Q: What surface of the target does the binder cover?

A: A mostly helical face of dephospho-CoA kinase from Pseudomonadota, with a hydrophobic pocket, charged side chains around it and a glycine-rich loop nearby. The binder is an 86-residue minibinder with three helices and a long acidic loop. All structures and binding outcomes here come from computation, and none from experiment.

Q: Here is the target: MLVIGLTGGIGCGKSLVSDLFHDLYTIPIIDADIIARELSQTTPVIELISQQLGADYLDENKQLLRVKLRKAIFSDPDIRTTLENILHPLVYDDISKQLSEIKANYCIVVIPLLLETKRTDILDRILVVDCTIEEQILRVTKRDQCSELHVKNIIATQIDRDSRLSLADDIIENSESISLVKEKIALLHKKYTELSIPHNKL

And the starting binder: QEEEEEDELEEEVKKLLEELSESGNEEAVEEFFFDLIRYRRLSSFFKDDDDDDDDDDDDDDIDDLEFLMYMLRRLEYLLELIEENQ

Predicted structure:
Amino acid sequence: MLVIGLTGGIGCGKSLVSDLFHDLYTIPIIDADIIARELSQTTPVIELISQQLGADYLDENKQLLRVKLRKAIFSDPDIRTTLENILHPLVYDDISKQLSEIKANYCIVVIPLLLETKRTDILDRILVVDCTIEEQILRVTKRDQCSELHVKNIIATQIDRDSRLSLADDIIENSESISLVKEKIALLHKKYTELSIPHNKL
Amino acid sequence: QEEEEEDELEEEVKKLLEELSESGNEEAVEEFFFDLIRYRRLSSFFKDDDDDDDDDDDDDDIDDLEFLMYMLRRLEYLLELIEENQ
Repeated sequence: MLVIGLTGGIGCGKSLVSDLFHDLYTIPIIDADIIARELSQTTPVIELISQQLGADYLDENKQLLRVKLRKAIFSDPDIRTTLENILHPLVYDDISKQLSEIKANYCIVVIPLLLETKRTDILDRILVVDCTIEEQILRVTKRDQCSELHVKNIIATQIDRDSRLSLADDIIENSESISLVKEKIALLHKKYTELSIPHNKL
Repeated sequence: QEEEEEDELEEEVKKLLEELSESGNEEAVEEFFFDLIRYRRLSSFFKDDDDDDDDDDDDDDIDDLEFLMYMLRRLEYLLELIEENQ
């Protein structure tokens, strides 16, 4: 099975692209942040949090006091590090398990900060959703009602656009229309289906 | 009223961010934004289930009042740390 890593800059439309692959071609999508959020609701993770942070974060029903925990995440960097150390290995294990169970020609894995984590050993190809910096600014300022300066500063913390594109095996440009995005997805769907057949890799 | 409080907080954050950028400490600027992204993602993992909005943005929500308060606190800390090391 071919494994495609999906990434892109803020406001470029990673979710739009992953949803279109799923909706048009029934492609399995694995989203690391969705897995993390689901794991936070599970009894084993809640017990680990209680063991490492203390029982004060649980109610009488052994459920997380989520408002209290988010306030601690706000104020305490040691709590943030502890929670990340609990979740990151479990998310990776869940991704690896899902990959072993999927029966499809290819799948898409959405991993935030993909190029910064160096955990690309499970990926065969990198797909970048791209748009111009001007389009990123326009979309994020409109969506979040924030200043252009804020958006420019966030863009500066991410890997720069030229470096991201240079690491890409494939690129989807999301600067104009959804019908152009769908056309590119159709081409990539055909390409990935063909690449998933062992004799075509030559 | 709440919108006016957010505007004032946003202006203060902008002011302190300019001070951090003008300090010449590029490492502190990079650390600030990297911590900001990590905080936002981690906090989102522990939201209540009925707050689940299906949007196509790529990990970031910059206009949240809680987010602005985090930025302010972090900027004040970093600027104090820089001043103490001079």

Each round swaps binder residues in the working design, the best so far. True or false: lysine in place of Phe46, with serine in place of Asp58, weakens predicted binding.

A: True, it is predicted to become far weaker, with no reliable pose. Phe46, on helix 2, fills a target pocket lined by Ile49, Leu64, Leu69, Ile73, Leu83 and Leu87, while loop residue Asp58 touches the target's Lys14. Burying a charge in that pocket is probably costly, though the swaps aren't tested separately.

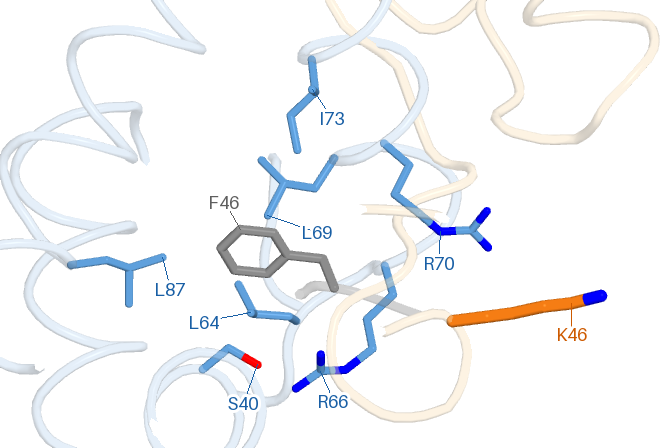
Lysine in place of Phe46, overlaid on the earlier pose near target Leu64, Leu69 and Ile73, with the old side chain gray, the new orange and target residues blue. The close-ups each come from a single predicted structure, whose polar contacts are dashed; the text counts only contacts that most of the models share.

Q: How would you describe the impact of serine in place of Val13 and arginine in place of Glu18?

A: Negative, the prediction says, and the pose becomes uncertain. Neither helix 1 residue has a steady target contact beforehand, so contacts don't explain it.

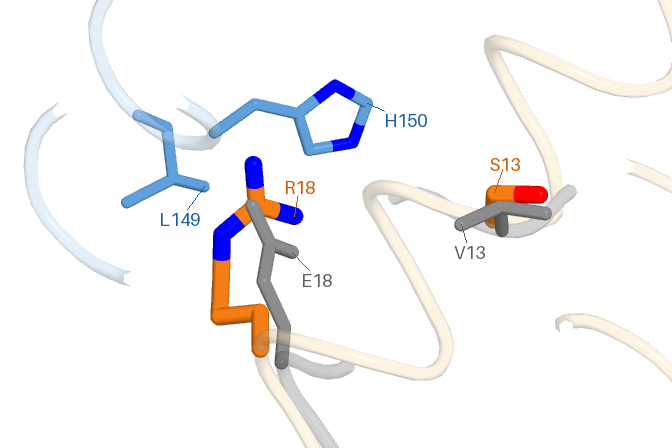
Serine in place of Val13 and arginine in place of Glu18, overlaid on the earlier pose with target Leu149 and His150.

Q: With alanine in place of Leu17 and tyrosine in place of Phe46, is the binder predicted to be stronger or weaker?

A: Much weaker in the model, which finds no dependable pose. Leu17 only grazes the target's Asn153. Tyrosine's hydroxyl may suit the greasy pocket poorly, although shrinking Leu17 could also unsettle the binder's fold.

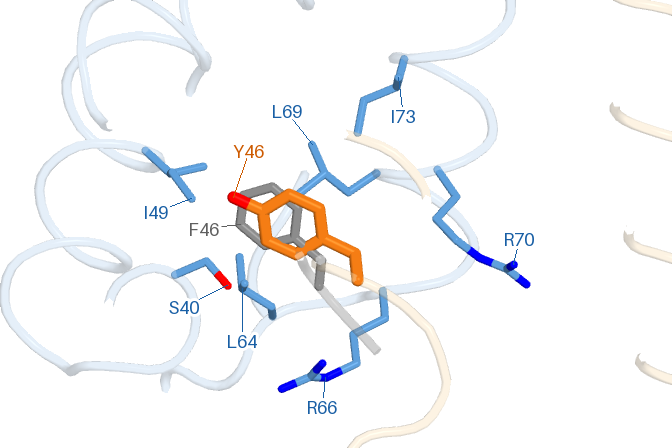
Tyrosine in place of Phe46, among target Ile49, Leu64, Leu69 and Ile73.

Q: Can you tell me whether glutamate in place of Asp58 and tryptophan in place of Glu66 improve or worsen modelled binding?

A: They are predicted to worsen it, leaving the pose in doubt. Asp58 lies against the target's Lys14, and Glu66, on helix 3, against its Phe74. Both replacements are larger, so crowding is possible.

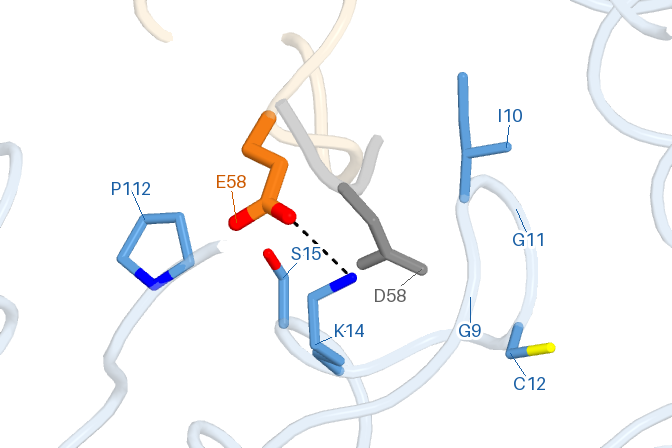
Glutamate in place of Asp58, beside target Gly9 to Cys12, Lys14 and Ser15.

Q: Is the target predicted to be bound less tightly with threonine in place of Ile37, asparagine in place of Tyr39, aspartate in place of Phe45 and glutamate in place of Asp49?

A: Yes, far less tightly by prediction, and no clear pose emerges. In the working design, Ile37 meets the target's Thr157, Tyr39 its Ile73, Phe74 and Arg80, and Phe45 its Asp33, Ala36 and Arg37. Asp49 hydrogen-bonds to target Gln41. Helix 2 probably gives up too much packing at once, and the new aspartate may repel target Asp33.

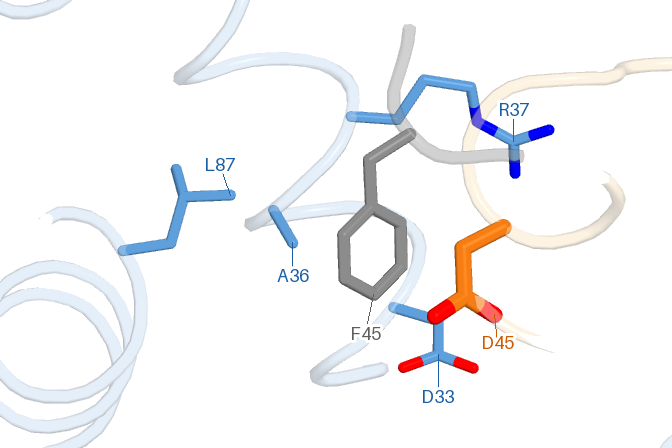
Aspartate in place of Phe45, overlaid on the earlier pose near target Asp33, Ala36 and Arg37.

Q: I'm worried that glutamine in place of Lys47 and threonine in place of Asp58 might wreck binding. Should I be?

A: No, predicted binding stays about the same. Gln47 settles against the target's Arg70, while Thr58 loses touch with its Lys14. The binder's Asp49 loses its hydrogen bond, but its Asp61 escapes a like charge, target Asp144. These loop changes may offset each other. The starting sequence remains the working design.

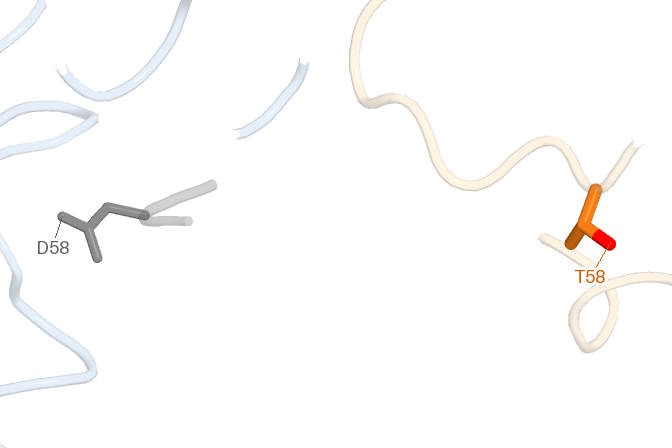
Threonine in place of Asp58, with the old binder overlaid on the new pose and no target residue close enough to draw.

Q: True or false: alanine in place of both Glu10 and Lys14, glutamate in place of Asp51 and tyrosine in place of Phe67 are expected to make a weaker binder.

A: False, the model makes it stronger, and this becomes the working design. Glu10 only brushes the target, whereas Ala10 rests on target Leu149 and makes a backbone hydrogen bond to Asn153. Ala14 keeps its contact with Leu149, Tyr67 gains one with target Ile154, and Glu51 has no steady partner. The binder's Glu11, Val13 and Leu17 also gain packing, suggesting that smaller side chains let helix 1 sit closer, though no swap can take sole credit.

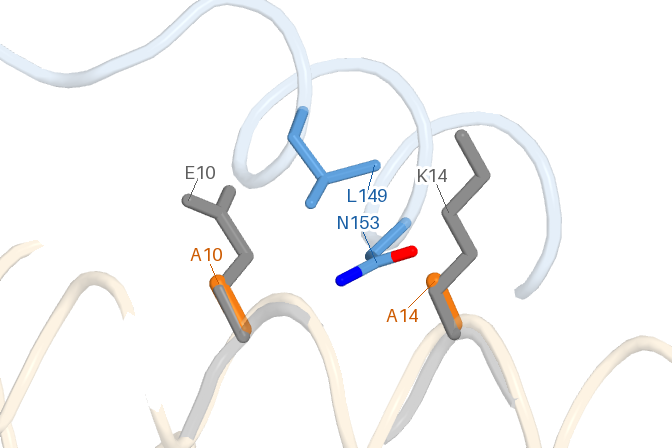
Alanine in place of Glu10 and Lys14 near target Leu149 and Asn153, with the old binder overlaid on the new pose.

Q: What is the impact of aspartate in place of Ala10, alanine in place of Glu11, leucine in place of Arg38 and glutamine in place of Asp60?

A: Strongly negative, as computed. Asp10 adds hydrogen bonds to the target's His150 and Asn153, but the pose shifts. Ala11 nearly lets go of target Leu149, Leu38 cannot keep the salt bridge to target Glu84, and Gln60 leaves target Ile10 and Arg143. The new bonds apparently don't repay those losses.

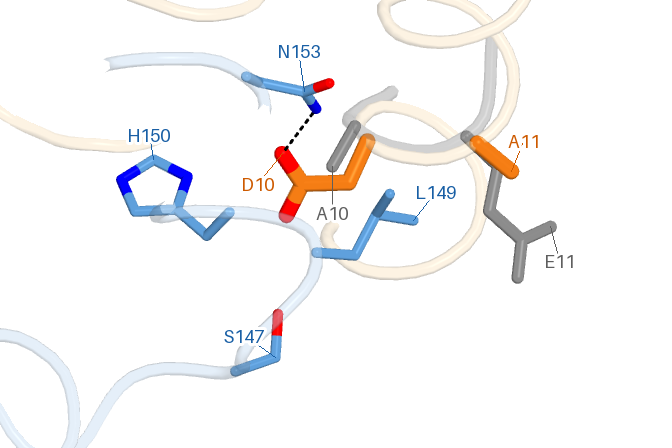
Aspartate in place of Ala10 and alanine in place of Glu11, near target Leu149, His150 and Asn153.

Q: Is the variant with glutamine in place of Asp64 and phenylalanine in place of Tyr70 modelled as stronger or weaker than the working design?

A: Stronger, according to the prediction, so both helix 3 swaps are kept. Asp64 has no steady partner, but Gln64 hydrogen-bonds to the target's Asp144 and His150 and touches its Cys146. A longer, neutral amide plausibly suits an acidic neighbor better. Phe70 still lies against target Phe74 and Arg80, giving up the hydrogen bond to Arg80. The binder's Glu6 also engages target Cys146 and Ser147.

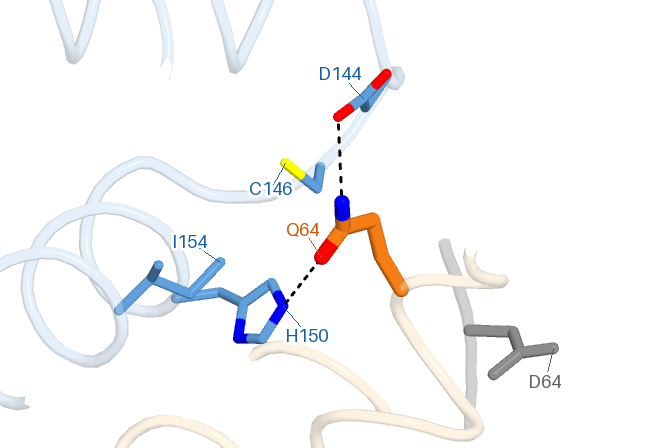
Glutamine in place of Asp64, beside target Asp144, Cys146 and His150.

Q: Do threonine in place of Phe45 and glutamine in place of Asp52 improve or worsen predicted binding?

A: They improve it in the model, and both join the working design. Thr45 drops the ring's contacts with target Asp33 and Leu87, keeps Ala36 and the backbone hydrogen bond to Ser40, and adds one to Arg66. Loop residue Gln52 reaches target Arg37, where aspartate made no steady contact. The binder's Ser43 and Glu66 now engage target Arg70, so the smaller residue may let helix 2 settle more snugly.

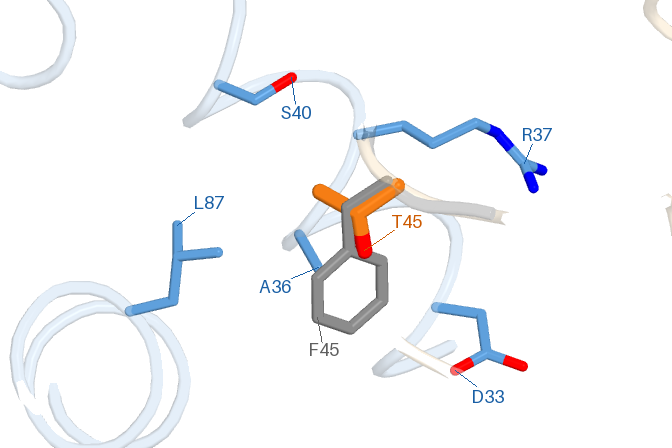
Threonine in place of Phe45, near target Ala36, Arg37 and Ser40.

Q: Is the target expected to be held less tightly with tryptophan in place of Asp48 and methionine in place of Glu66?

A: Yes, a looser hold is predicted. Trp48 leans on the target's Arg66, which Asp48 hardly reaches. Met66 touches target Phe74 but forfeits the salt bridge to Arg70, and the binder's Glu6 loses its contacts. The added nonpolar packing seems a poor trade.

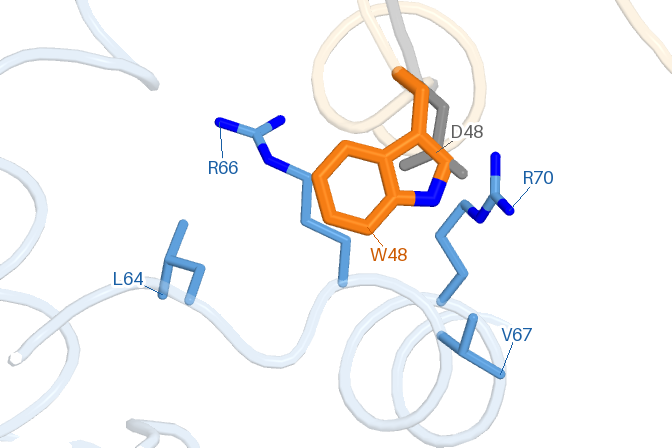
Tryptophan in place of Asp48, near target Arg66, Val67 and Arg70.

Q: Should I worry about threonine in place of Asp7, histidine in place of Arg41, tyrosine in place of Lys47 and methionine in place of Asp60?

A: Yes, binding is predicted to worsen greatly. His41 trades a salt bridge with the target's Glu84 for contacts with its Asp33 and Pro112. Tyr47 rests on target Arg70 but loses the backbone hydrogen bond to Arg66. Thr7 and Met60 shed faint contacts. The pose shifts and the binder's Glu6 detaches, so the damage may be widely shared.

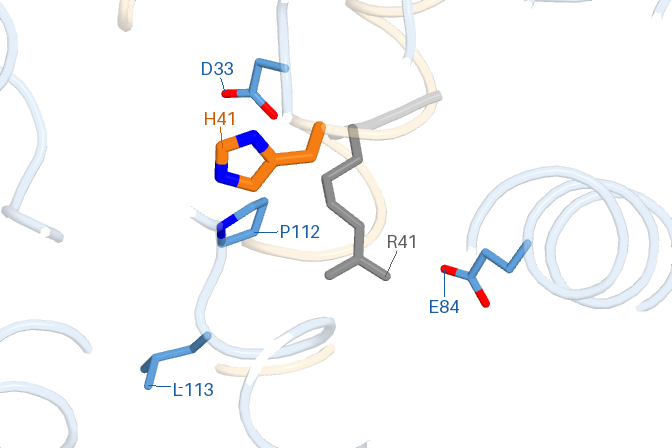
Histidine in place of Arg41, among target Asp33, Glu84 and Pro112.

Q: True or false: phenylalanine in place of Leu17 and glutamate in place of Arg38 weaken computed binding.

A: True, and the predicted drop is large. Phe17 moves off the target's Asn153 onto Ile159. Glu38 gains a salt bridge to target Arg80 but also sits against Glu84, where like charges may repel. The binder's Tyr39 loses target Arg80, and its Ser43 loses the bond to Arg70.

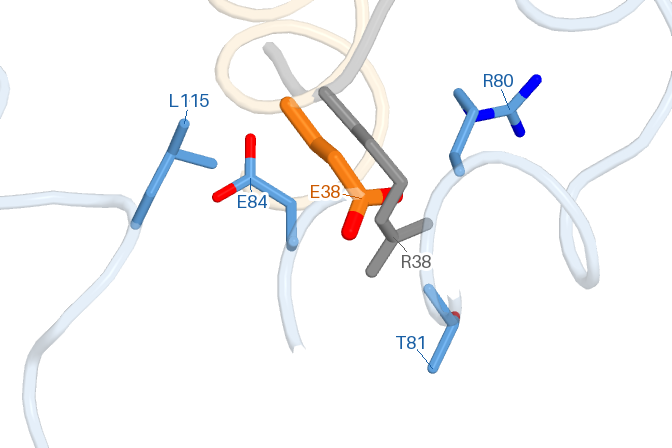
Glutamate in place of Arg38, near target Arg80 and Glu84.

Q: How would you describe the impact of lysine in place of Phe33 and glutamate in place of Asp48?

A: Negligible, going by the model, and neither is kept. Lys33 touches the target's Thr157 as the ring does, perhaps through its long carbon chain. Glu48 keeps the charge and firms up a slight contact with target Val67.

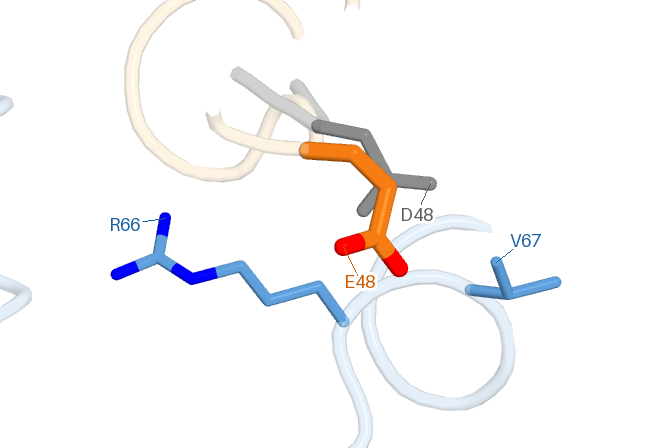
Glutamate in place of Asp48, beside target Arg66 and Val67.

Q: Is the binder predicted to be stronger or weaker with phenylalanine in place of both Leu17 and Arg73, valine in place of Leu36 and leucine in place of Thr45?

A: Weaker, as modelled. Leu45 touches the target's Ala36 and Arg37 but lacks the backbone hydrogen bonds to Ser40 and Arg66. Phe17 leaves target Asn153 for Ala156, and the binder's Glu6 comes away. Val36 and Phe73 keep their target partners, Thr157 and Phe74, so positions 17 and 45 are the likelier causes.

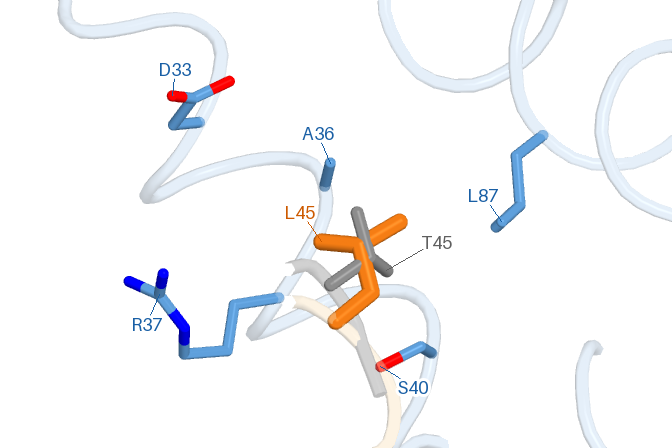
Leucine in place of Thr45, near target Ala36, Arg37 and Ser40.

Q: Can you tell me whether asparagine in place of Asp7 and glutamine in place of Glu11 help or hurt?

A: They hurt predicted binding. Position 7 only skims the target either way, but Gln11 loses target Leu149. The binder's Glu6 and Gln64 lose some contacts too. Neither acid makes a salt bridge with the target, so their charge may help position helix 1 indirectly.

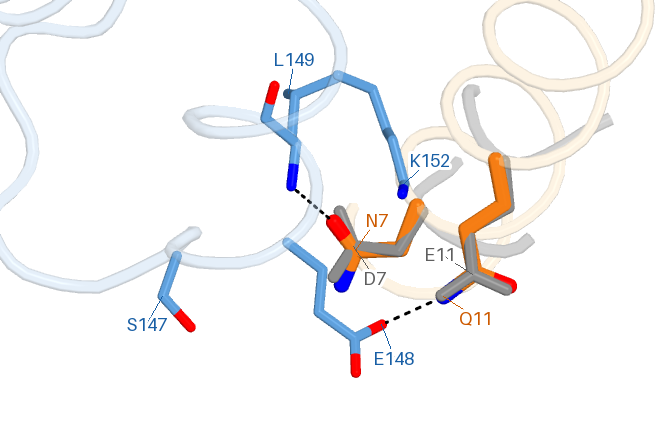
Asparagine in place of Asp7 and glutamine in place of Glu11, near target Ser147, Glu148 and Leu149.

Q: Is the target predicted to be bound less tightly with leucine in place of Ile37 and tryptophan in place of Asp49?

A: Yes, less tightly in the prediction. Leu37 exchanges a faint contact with the target's Glu116 for packing against Leu115. Trp49 loses the hydrogen bond to target Gln41 and finds no new partner. The pose also shifts, taking the binder's Glu6 off the target, which may add to the cost.

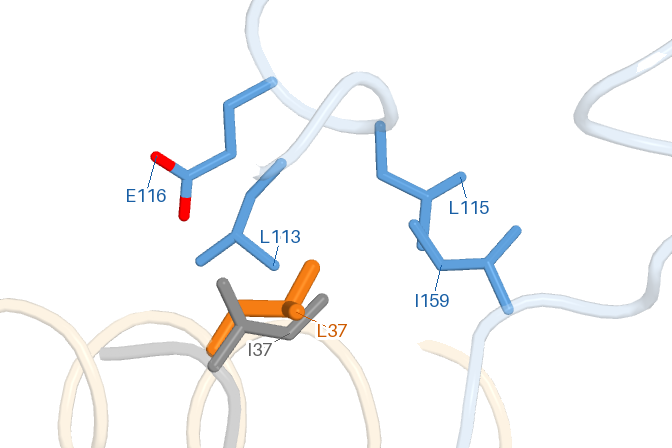
Leucine in place of Ile37, near target Leu113, Leu115 and Glu116.

Q: Might isoleucine in place of Arg41 and serine in place of Leu42 wreck binding?

A: Yes, it is predicted to worsen sharply, with no trustworthy pose. Arg41 pairs with the target's Glu84, and Leu42 nestles against its Ile73, Arg80 and Leu83. Isoleucine has no charge to offer, and serine is probably too small and polar to cover that patch.

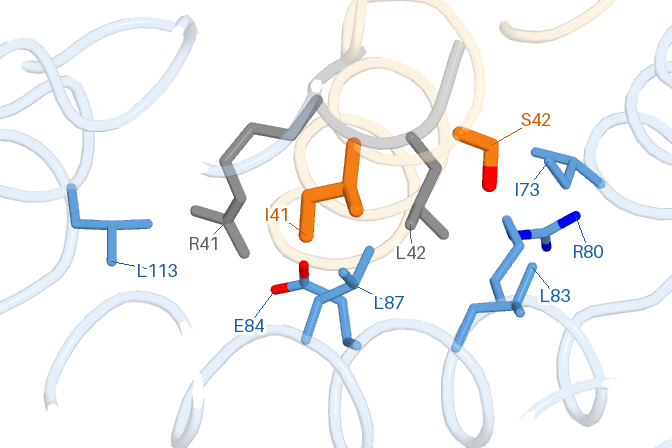
Isoleucine in place of Arg41 and serine in place of Leu42, overlaid on the earlier pose near target Ile73, Leu83 and Glu84.

Q: Which design comes out best?

A: The one from round ten, which carries Ala10, Ala14, Thr45, Glu51, Gln52, Gln64, Tyr67 and Phe70. It is predicted to bind far better than the start, with a confidently modelled interface.

Its sequence is: QEEEEEDELAEEVAKLLEELSESGNEEAVEEFFFDLIRYRRLSSTFKDDDEQDDDDDDDDDIDQLEYLMFMLRRLEYLLELIEENQ

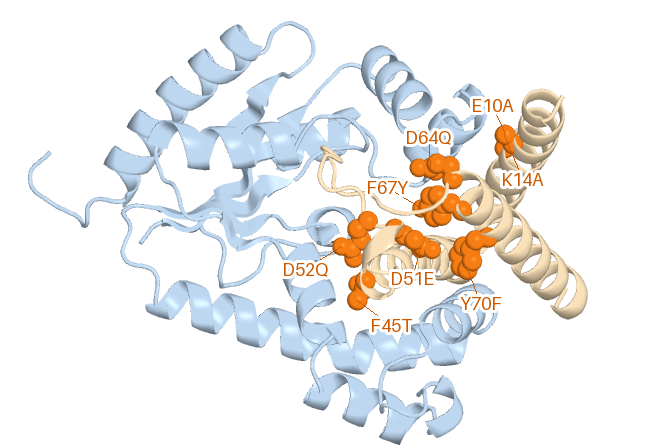
The final complex, with the target pale blue, the binder pale orange and side chains that differ from the start as orange spheres.

Q: So what does this target want from a binder?

A: The predictions favor a hydrophobic core on binder helix 2: Phe46 in the pocket, with Leu42 and Tyr39 against target Ile73 and its neighbors. Helix 3 adds Met69 and Phe70 against target Phe74. Around that core they favor matched charges, with binder Arg41 and Arg38 near target Glu84, and binder Glu66 paired with target Arg70.

They also favor small residues at binder positions 10, 14 and 45, and a neutral amide at 64 to reach target Asp144 and His150. Helix 1 does best lying close, with Glu11 on target Leu149, Leu17 on Asn153 and Glu6 on Cys146 and Ser147. Binder positions 33 and 48 tolerate some change.

The models argue against polar groups at binder positions 42 and 46, removing the positive charge at 38 or 41, and adding bulk at 17. Because the swaps come in groups, these preferences are inferences, and a new hydrogen bond or salt bridge can still accompany weaker predicted binding when other contacts slip.